The target is a polymerase nucleotidyl transferase domain-containing protein from Rothia, or possibly one domain of it.

Target sequence: MSTSHPNLRRGYTLPHEAEVLQILRDAGVRRARLFGSAARGKLTETSDLDFLVQMPGVAPFDEFMQMVDAQHRIEQLTGRSVDMVTRLRPRIYAEAEPDMVEMPL

Starting minibinder sequence: PAELIKEVIFNTEKLIKQAEERGIDQKYIDKIRSAKEQLEAVADSGDALRMIEILEELKAVVDKIPIYYSFVDGVEETIQIIKANM

A model of the two together, with the target as the first chain:
Amino acid sequence: MSTSHPNLRRGYTLPHEAEVLQILRDAGVRRARLFGSAARGKLTETSDLDFLVQMPGVAPFDEFMQMVDAQHRIEQLTGRSVDMVTRLRPRIYAEAEPDMVEMPL
Amino acid sequence: PAELIKEVIFNTEKLIKQAEERGIDQKYIDKIRSAKEQLEAVADSGDALRMIEILEELKAVVDKIPIYYSFVDGVEETIQIIKANM
């Protein structure tokens, strides 16, 4: 749990949030939603960070490489495994959607 | 044609390296590497049907690894471009 916001919120945990957001912006991410344990505020030491992202969709292989670079940079920054996906299977989306947190890109 | 396949080959090599670093199950990596090698064998052949067949196999394997769906989109786009020019 981050101590940078001790009395203002409950709900989600994203270590190094400001830097993570900048990495996503630099990678060209148009929209990012946090889901999974981080979104529920139940991040453990071994929990992944899970993002559903929207890329421009113009150059898929270039965007693949941008996502890989962003994922690696966030992993180096946070020490956590990062999953960045452009879509979720419908059943998985339905289960995750109520807890998703829109990132302020 | 050949340039499209070479782009897929290049990005597949990047995918393999990333998957190895993340500890993705070796059975998937082996299948992806096999598909890359098959693409290398046909890249300059002009055999569009064989290219599509291999690309469909590559897509099916990587589709089982959700963090790589953006790569799947690139392969699908390549398949559609090849089909459009047959």

All structures and binding effects described here are predictions from computer-modelled interfaces, not measurements.

V8I+I32V is predicted to weaken binding greatly relative to the start. In binder helix 1, Ile8 meets target Phe61 as Val8 does, but binder Val75 loses its contact with that ring. Position 32, in helix 2, has no steady target contact either way. Crowding near Phe61 or altered packing within the binder could be responsible, and the start remains the working design.

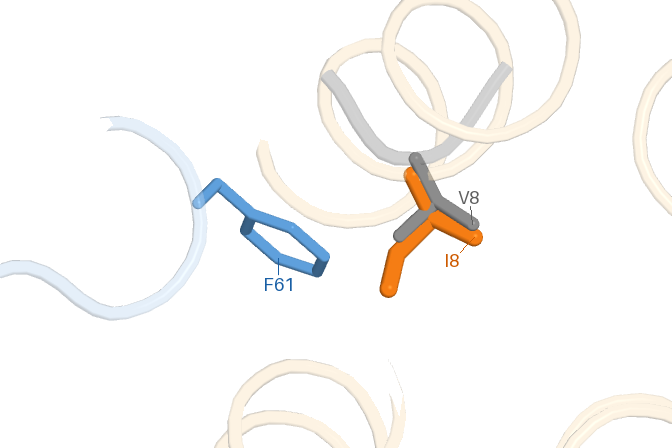
V8I beside target Phe61, with the old side chain in gray, the new one in orange and the target in blue. Dashes in these pictures mark polar contacts in a single prediction; the description keeps to bonds found in a majority of the models.

Q18D+Y69A is expected to hurt severely. Asp18 in helix 1 still touches target Val68, but trimming Tyr69 in helix 4 removes its contact with target Arg87. Binder Arg22 also loses its salt bridge to target Asp83 and its hydrogen bond to the target's Val82 backbone. Either swap could account for the damage.

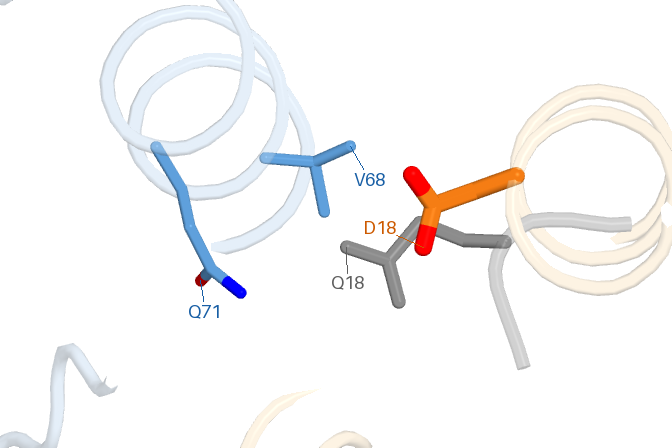
Q18D with target Val68 and Gln71.

K14L+F71K is predicted to be highly damaging. In the working design, Lys14 in helix 1 lies against target Met65, and Phe71 in helix 4 against target Phe61 and Phe64. The mutant cannot be placed reliably, so its contacts are unknown. Burying a charge among aromatic rings is a plausible cause, although F71K is not tested alone.

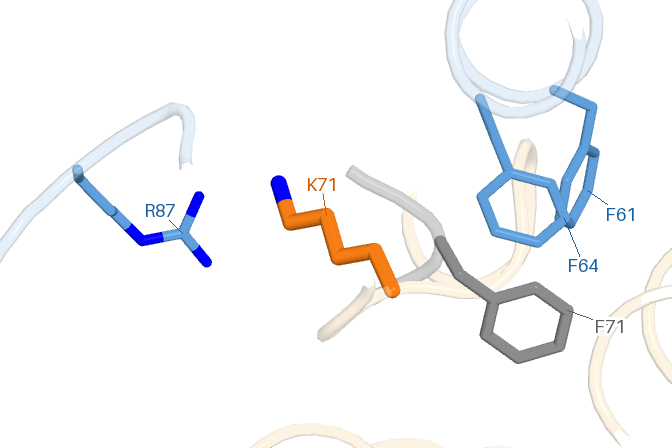
F71K laid onto the earlier design's pose, with target Phe61, Phe64 and Arg87.

D73H is predicted to weaken binding. Asp73 in binder helix 4 forms a salt bridge with target Arg87, whereas histidine rests against target Pro60. That contact apparently does not make up for the lost charge pair.

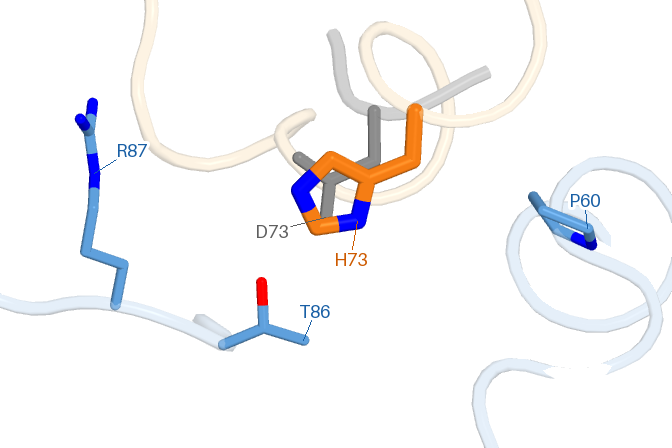
D73H with target Pro60, Thr86 and Arg87.

E7L is predicted to strengthen binding, and this mutant becomes the working design. Both side chains reach from helix 1 to target Phe61, but leucine probably suits the nonpolar ring better than a charged glutamate does. Elsewhere, binder Ser70 gains a hydrogen bond to target Glu63, while binder Arg22 gives up a salt bridge to target Glu75.

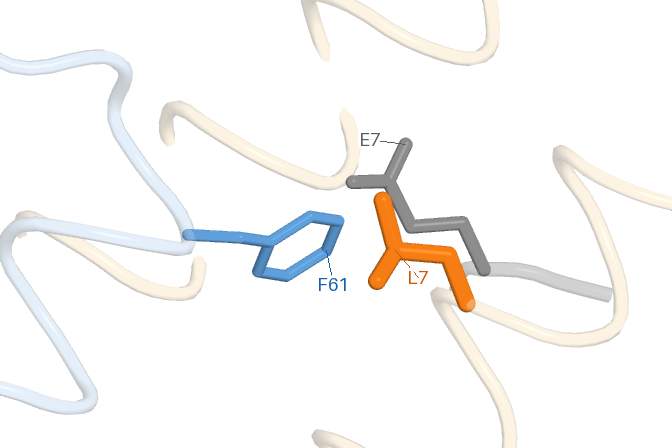
E7L beside target Phe61.

K14E is expected to hurt. Lys14 touches only target Met65, while glutamate also reaches Phe64 and Val68. Binder Gln18 gains a hydrogen bond to target His72, but binder Ser70 parts from target Glu63. The wider contact may be a poor trade because it brings a carboxylate onto a hydrophobic surface.

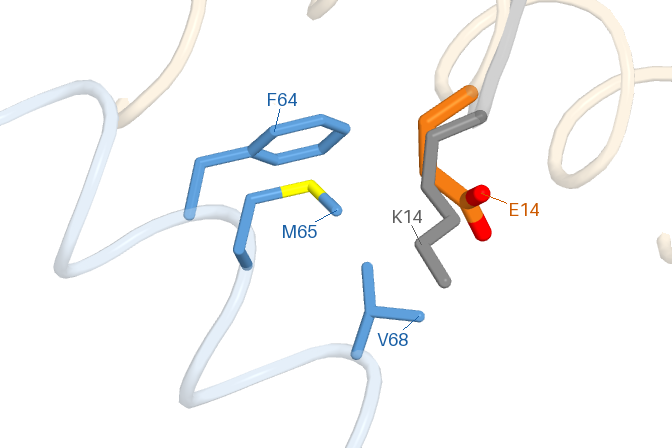
K14E with target Phe64, Met65 and Val68.

K14V+Q18N is predicted to be advantageous, and both swaps join E7L in the working design. Val14 covers target Phe64, Met65 and Val68 with a compact nonpolar side chain. Asn18 keeps the hydrogen bond that Gln18 makes to target Gln71 but no longer touches Val68. Binder Asn11 also picks up target Met65, and binder Pro66 meets target Arg89. The benefit cannot be assigned to either swap alone.

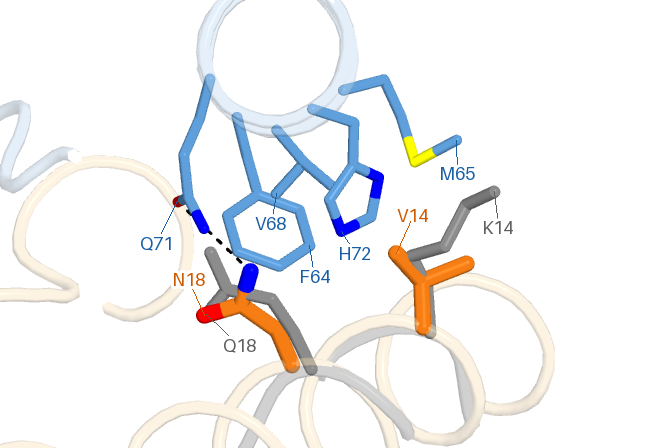
K14V+Q18N with target Phe64, Met65, Val68, Gln71 and His72.

For Y68V+Y69L, the prediction is weaker binding. Val68, in the binder loop before helix 4, keeps target Phe64 and adds Met67. Leu69 keeps target Arg87 and adds a backbone hydrogen bond to Thr86. However, binder Asn11, Pro66 and Ile67 lose target Met65, Arg89 and Val85, respectively. One or both tyrosines may help hold the loop in place.

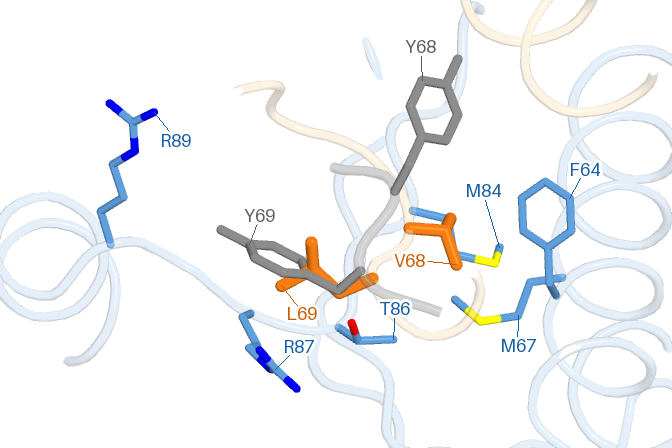
Y68V+Y69L with target Phe64, Met67, Thr86, Arg87 and Arg89.

L15I+N18Y is expected to hurt badly. Both helix 1 positions keep their partners: Ile15 touches target Phe64, and Tyr18 hydrogen-bonds to target Gln71 while also leaning on it. Binder Asn11 and Pro66 lose target Met65 and Arg89, and the hydrogen bond from binder Ser70 to target Glu63 breaks. Different branching at 15 or extra bulk at 18 may disturb how the helix sits.

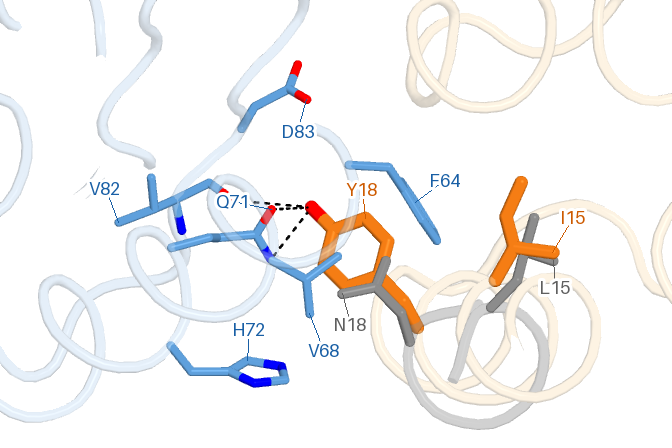
L15I+N18Y with target Phe64, Val68, Gln71 and His72.

S70K+D73M is predicted to weaken binding sharply. In helix 4, Lys70 still touches target Phe64 but lacks serine's hydrogen bond to Glu63. Met73 keeps neither the salt bridge to target Arg87 nor the contact with Pro60. The binder shifts, and its Val14 and Pro66 lose target Val68 and Arg89. The removal of these polar anchors is a likely explanation, consistent with D73H.

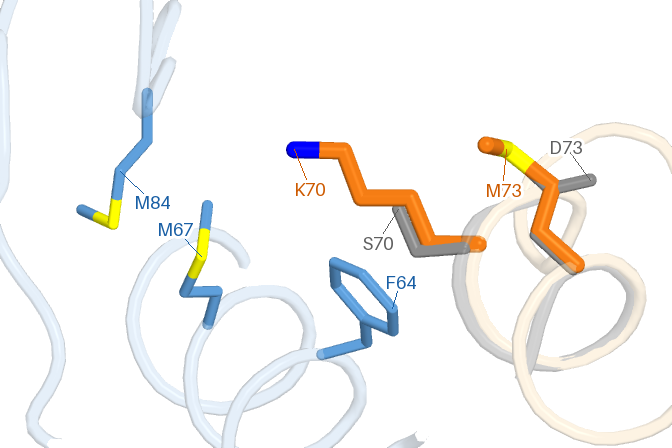
S70K+D73M with target Phe64, Met67 and Met84, the old binder laid onto the new pose.

V14E is predicted to be damaging. Glutamate retains target Met65 but gives up Phe64 and Val68, and binder Asn11, Pro66 and Ser70 also lose interactions. Glutamate thus fares worse here than either lysine or valine, whether its contacts widen or narrow, which points to the negative charge as the problem.

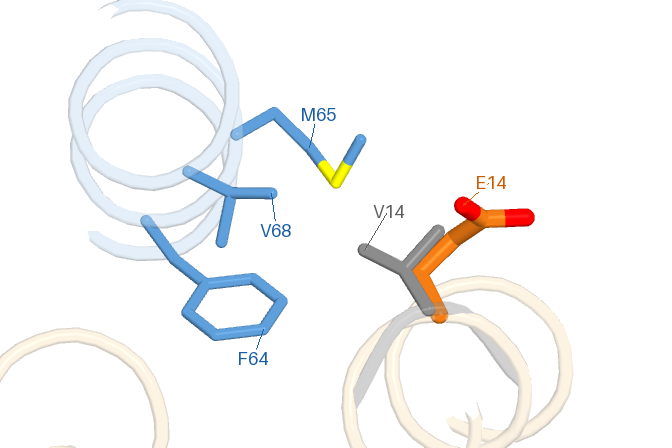
V14E with target Phe64, Met65 and Val68.

With S70E+G74M, binding is predicted to become much weaker. Glu70 touches target Phe64, Met67 and Thr86 but loses the hydrogen bond to Glu63. Met74 presses against target Pro60 and Phe61, which the helix 4 glycine only grazes. Binder Leu4 gains target Phe61, but binder Asn11 loses that ring, Tyr68 loses target Phe64, and Arg22 loses the target's Val82 backbone. The larger side chains may wedge the surfaces apart, and Glu70 may repel target Glu63.

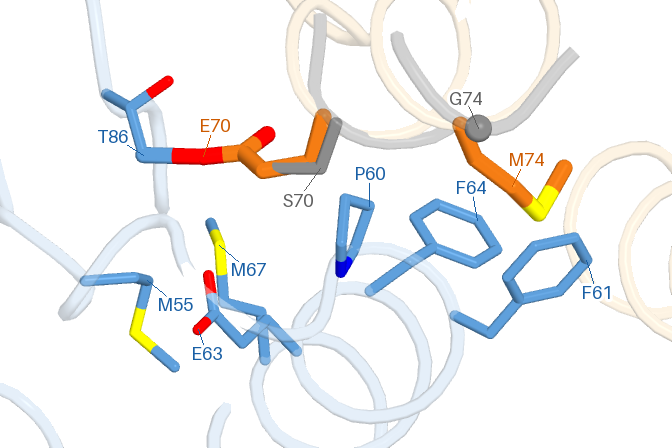
S70E+G74M with target Pro60, Phe61, Glu63, Phe64, Met67 and Thr86.

V14Q is predicted to be tolerated, with about the same binding, so the working design keeps valine. Glutamine touches only target Met65, and binder Asn11 loses its contact with that residue. Valine's reach to target Phe64 and Val68 therefore seems dispensable. Because glutamine resembles glutamate in size, the result again implicates charge in the V14E penalty.

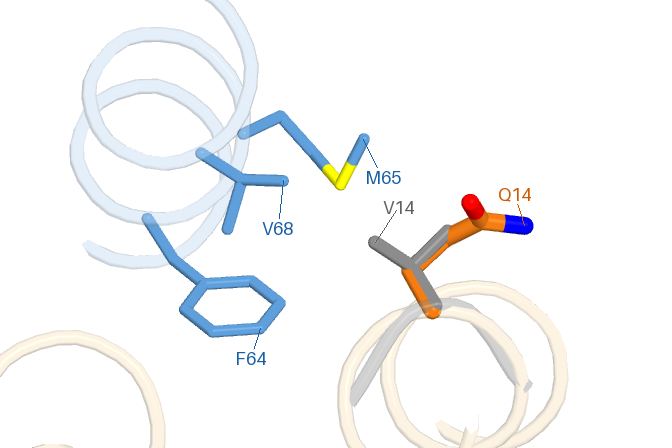
V14Q with target Phe64, Met65 and Val68.

N11Y+E21S is expected neither to help nor to hurt, and it is not carried forward. In helix 1, Tyr11 keeps target Phe61 and Met65 but loses Phe64, while binder Leu7 comes away from Phe61. Ser21 lacks the hydrogen bond that Glu21 makes to target His72, suggesting that this bond contributes little.

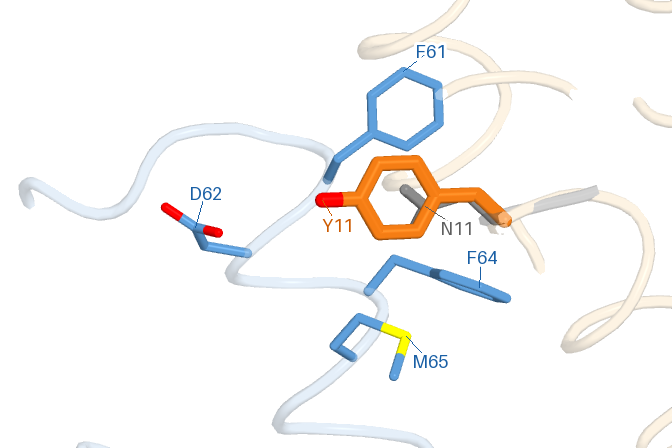
N11Y in the double mutant, with target Phe61, Asp62, Phe64 and Met65.

N11Y alone is predicted to be neutral, leaving the working design unchanged. Tyrosine again meets target Phe61 and Met65 without Phe64, and binder Leu7 and Val14 lose target Phe61 and Val68, respectively. The ring may simply compensate for the contacts it displaces. The similar outcomes with and without E21S support a minor role for binder Glu21.

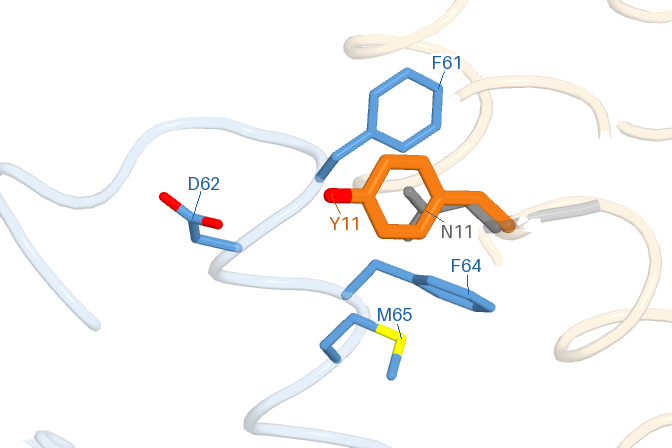
N11Y alone, with target Phe61, Asp62, Phe64 and Met65.

L15R+T78I is predicted to be severely damaging. In the working design, Leu15 sits against target Phe64, and Thr78 in helix 4 only brushes target Phe61. No dependable bound arrangement emerges for the mutant, so its contacts cannot explain the result. Arginine is probably too long and polar for the leucine site, but T78I may contribute.

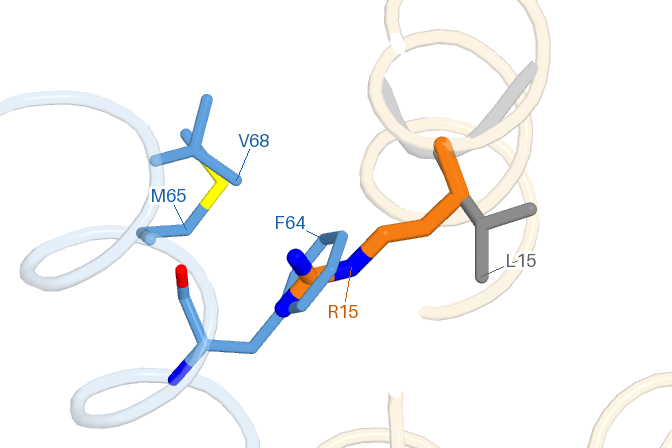
L15R laid onto the earlier design's pose, with target Phe64, Met65 and Val68.

The best design in the series carries E7L+K14V+Q18N and is predicted to bind much more strongly than the start, with a confidently modelled interface.

Final sequence: PAELIKLVIFNTEVLIKNAEERGIDQKYIDKIRSAKEQLEAVADSGDALRMIEILEELKAVVDKIPIYYSFVDGVEETIQIIKANM

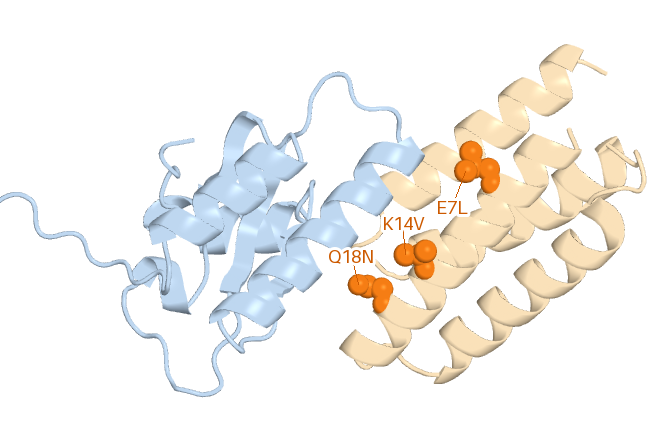
The final complex, with the target in pale blue, the binder in pale orange and the side chains that differ from the start as orange spheres.

The predictions favor a binder that covers target Phe61, Phe64, Met65 and Val68 with closely fitting, mostly nonpolar side chains. On the binder, leucine is preferred to glutamate at position 7, alongside Val8, Leu15, Tyr68, Phe71 and Val75. Position 14 accepts valine or glutamine, and position 11 asparagine or tyrosine. Around this core, the best-supported polar interaction is the salt bridge from binder Asp73 to target Arg87, which binder Tyr69 flanks. The favored design also has binder Ser70 bonded to target Glu63, Asn18 to target Gln71, and Arg22 to target Gln71, Val82 and Asp83.

The predictions disfavor glutamate at binder position 14 and the loss of Asp73. Evidence from paired swaps, which is less specific, also argues against positive charge at 15 or 71, larger residues at 70 and 74, replacement of the tyrosines at 68 and 69, aspartate or tyrosine at 18, and isoleucine at 8 or 15.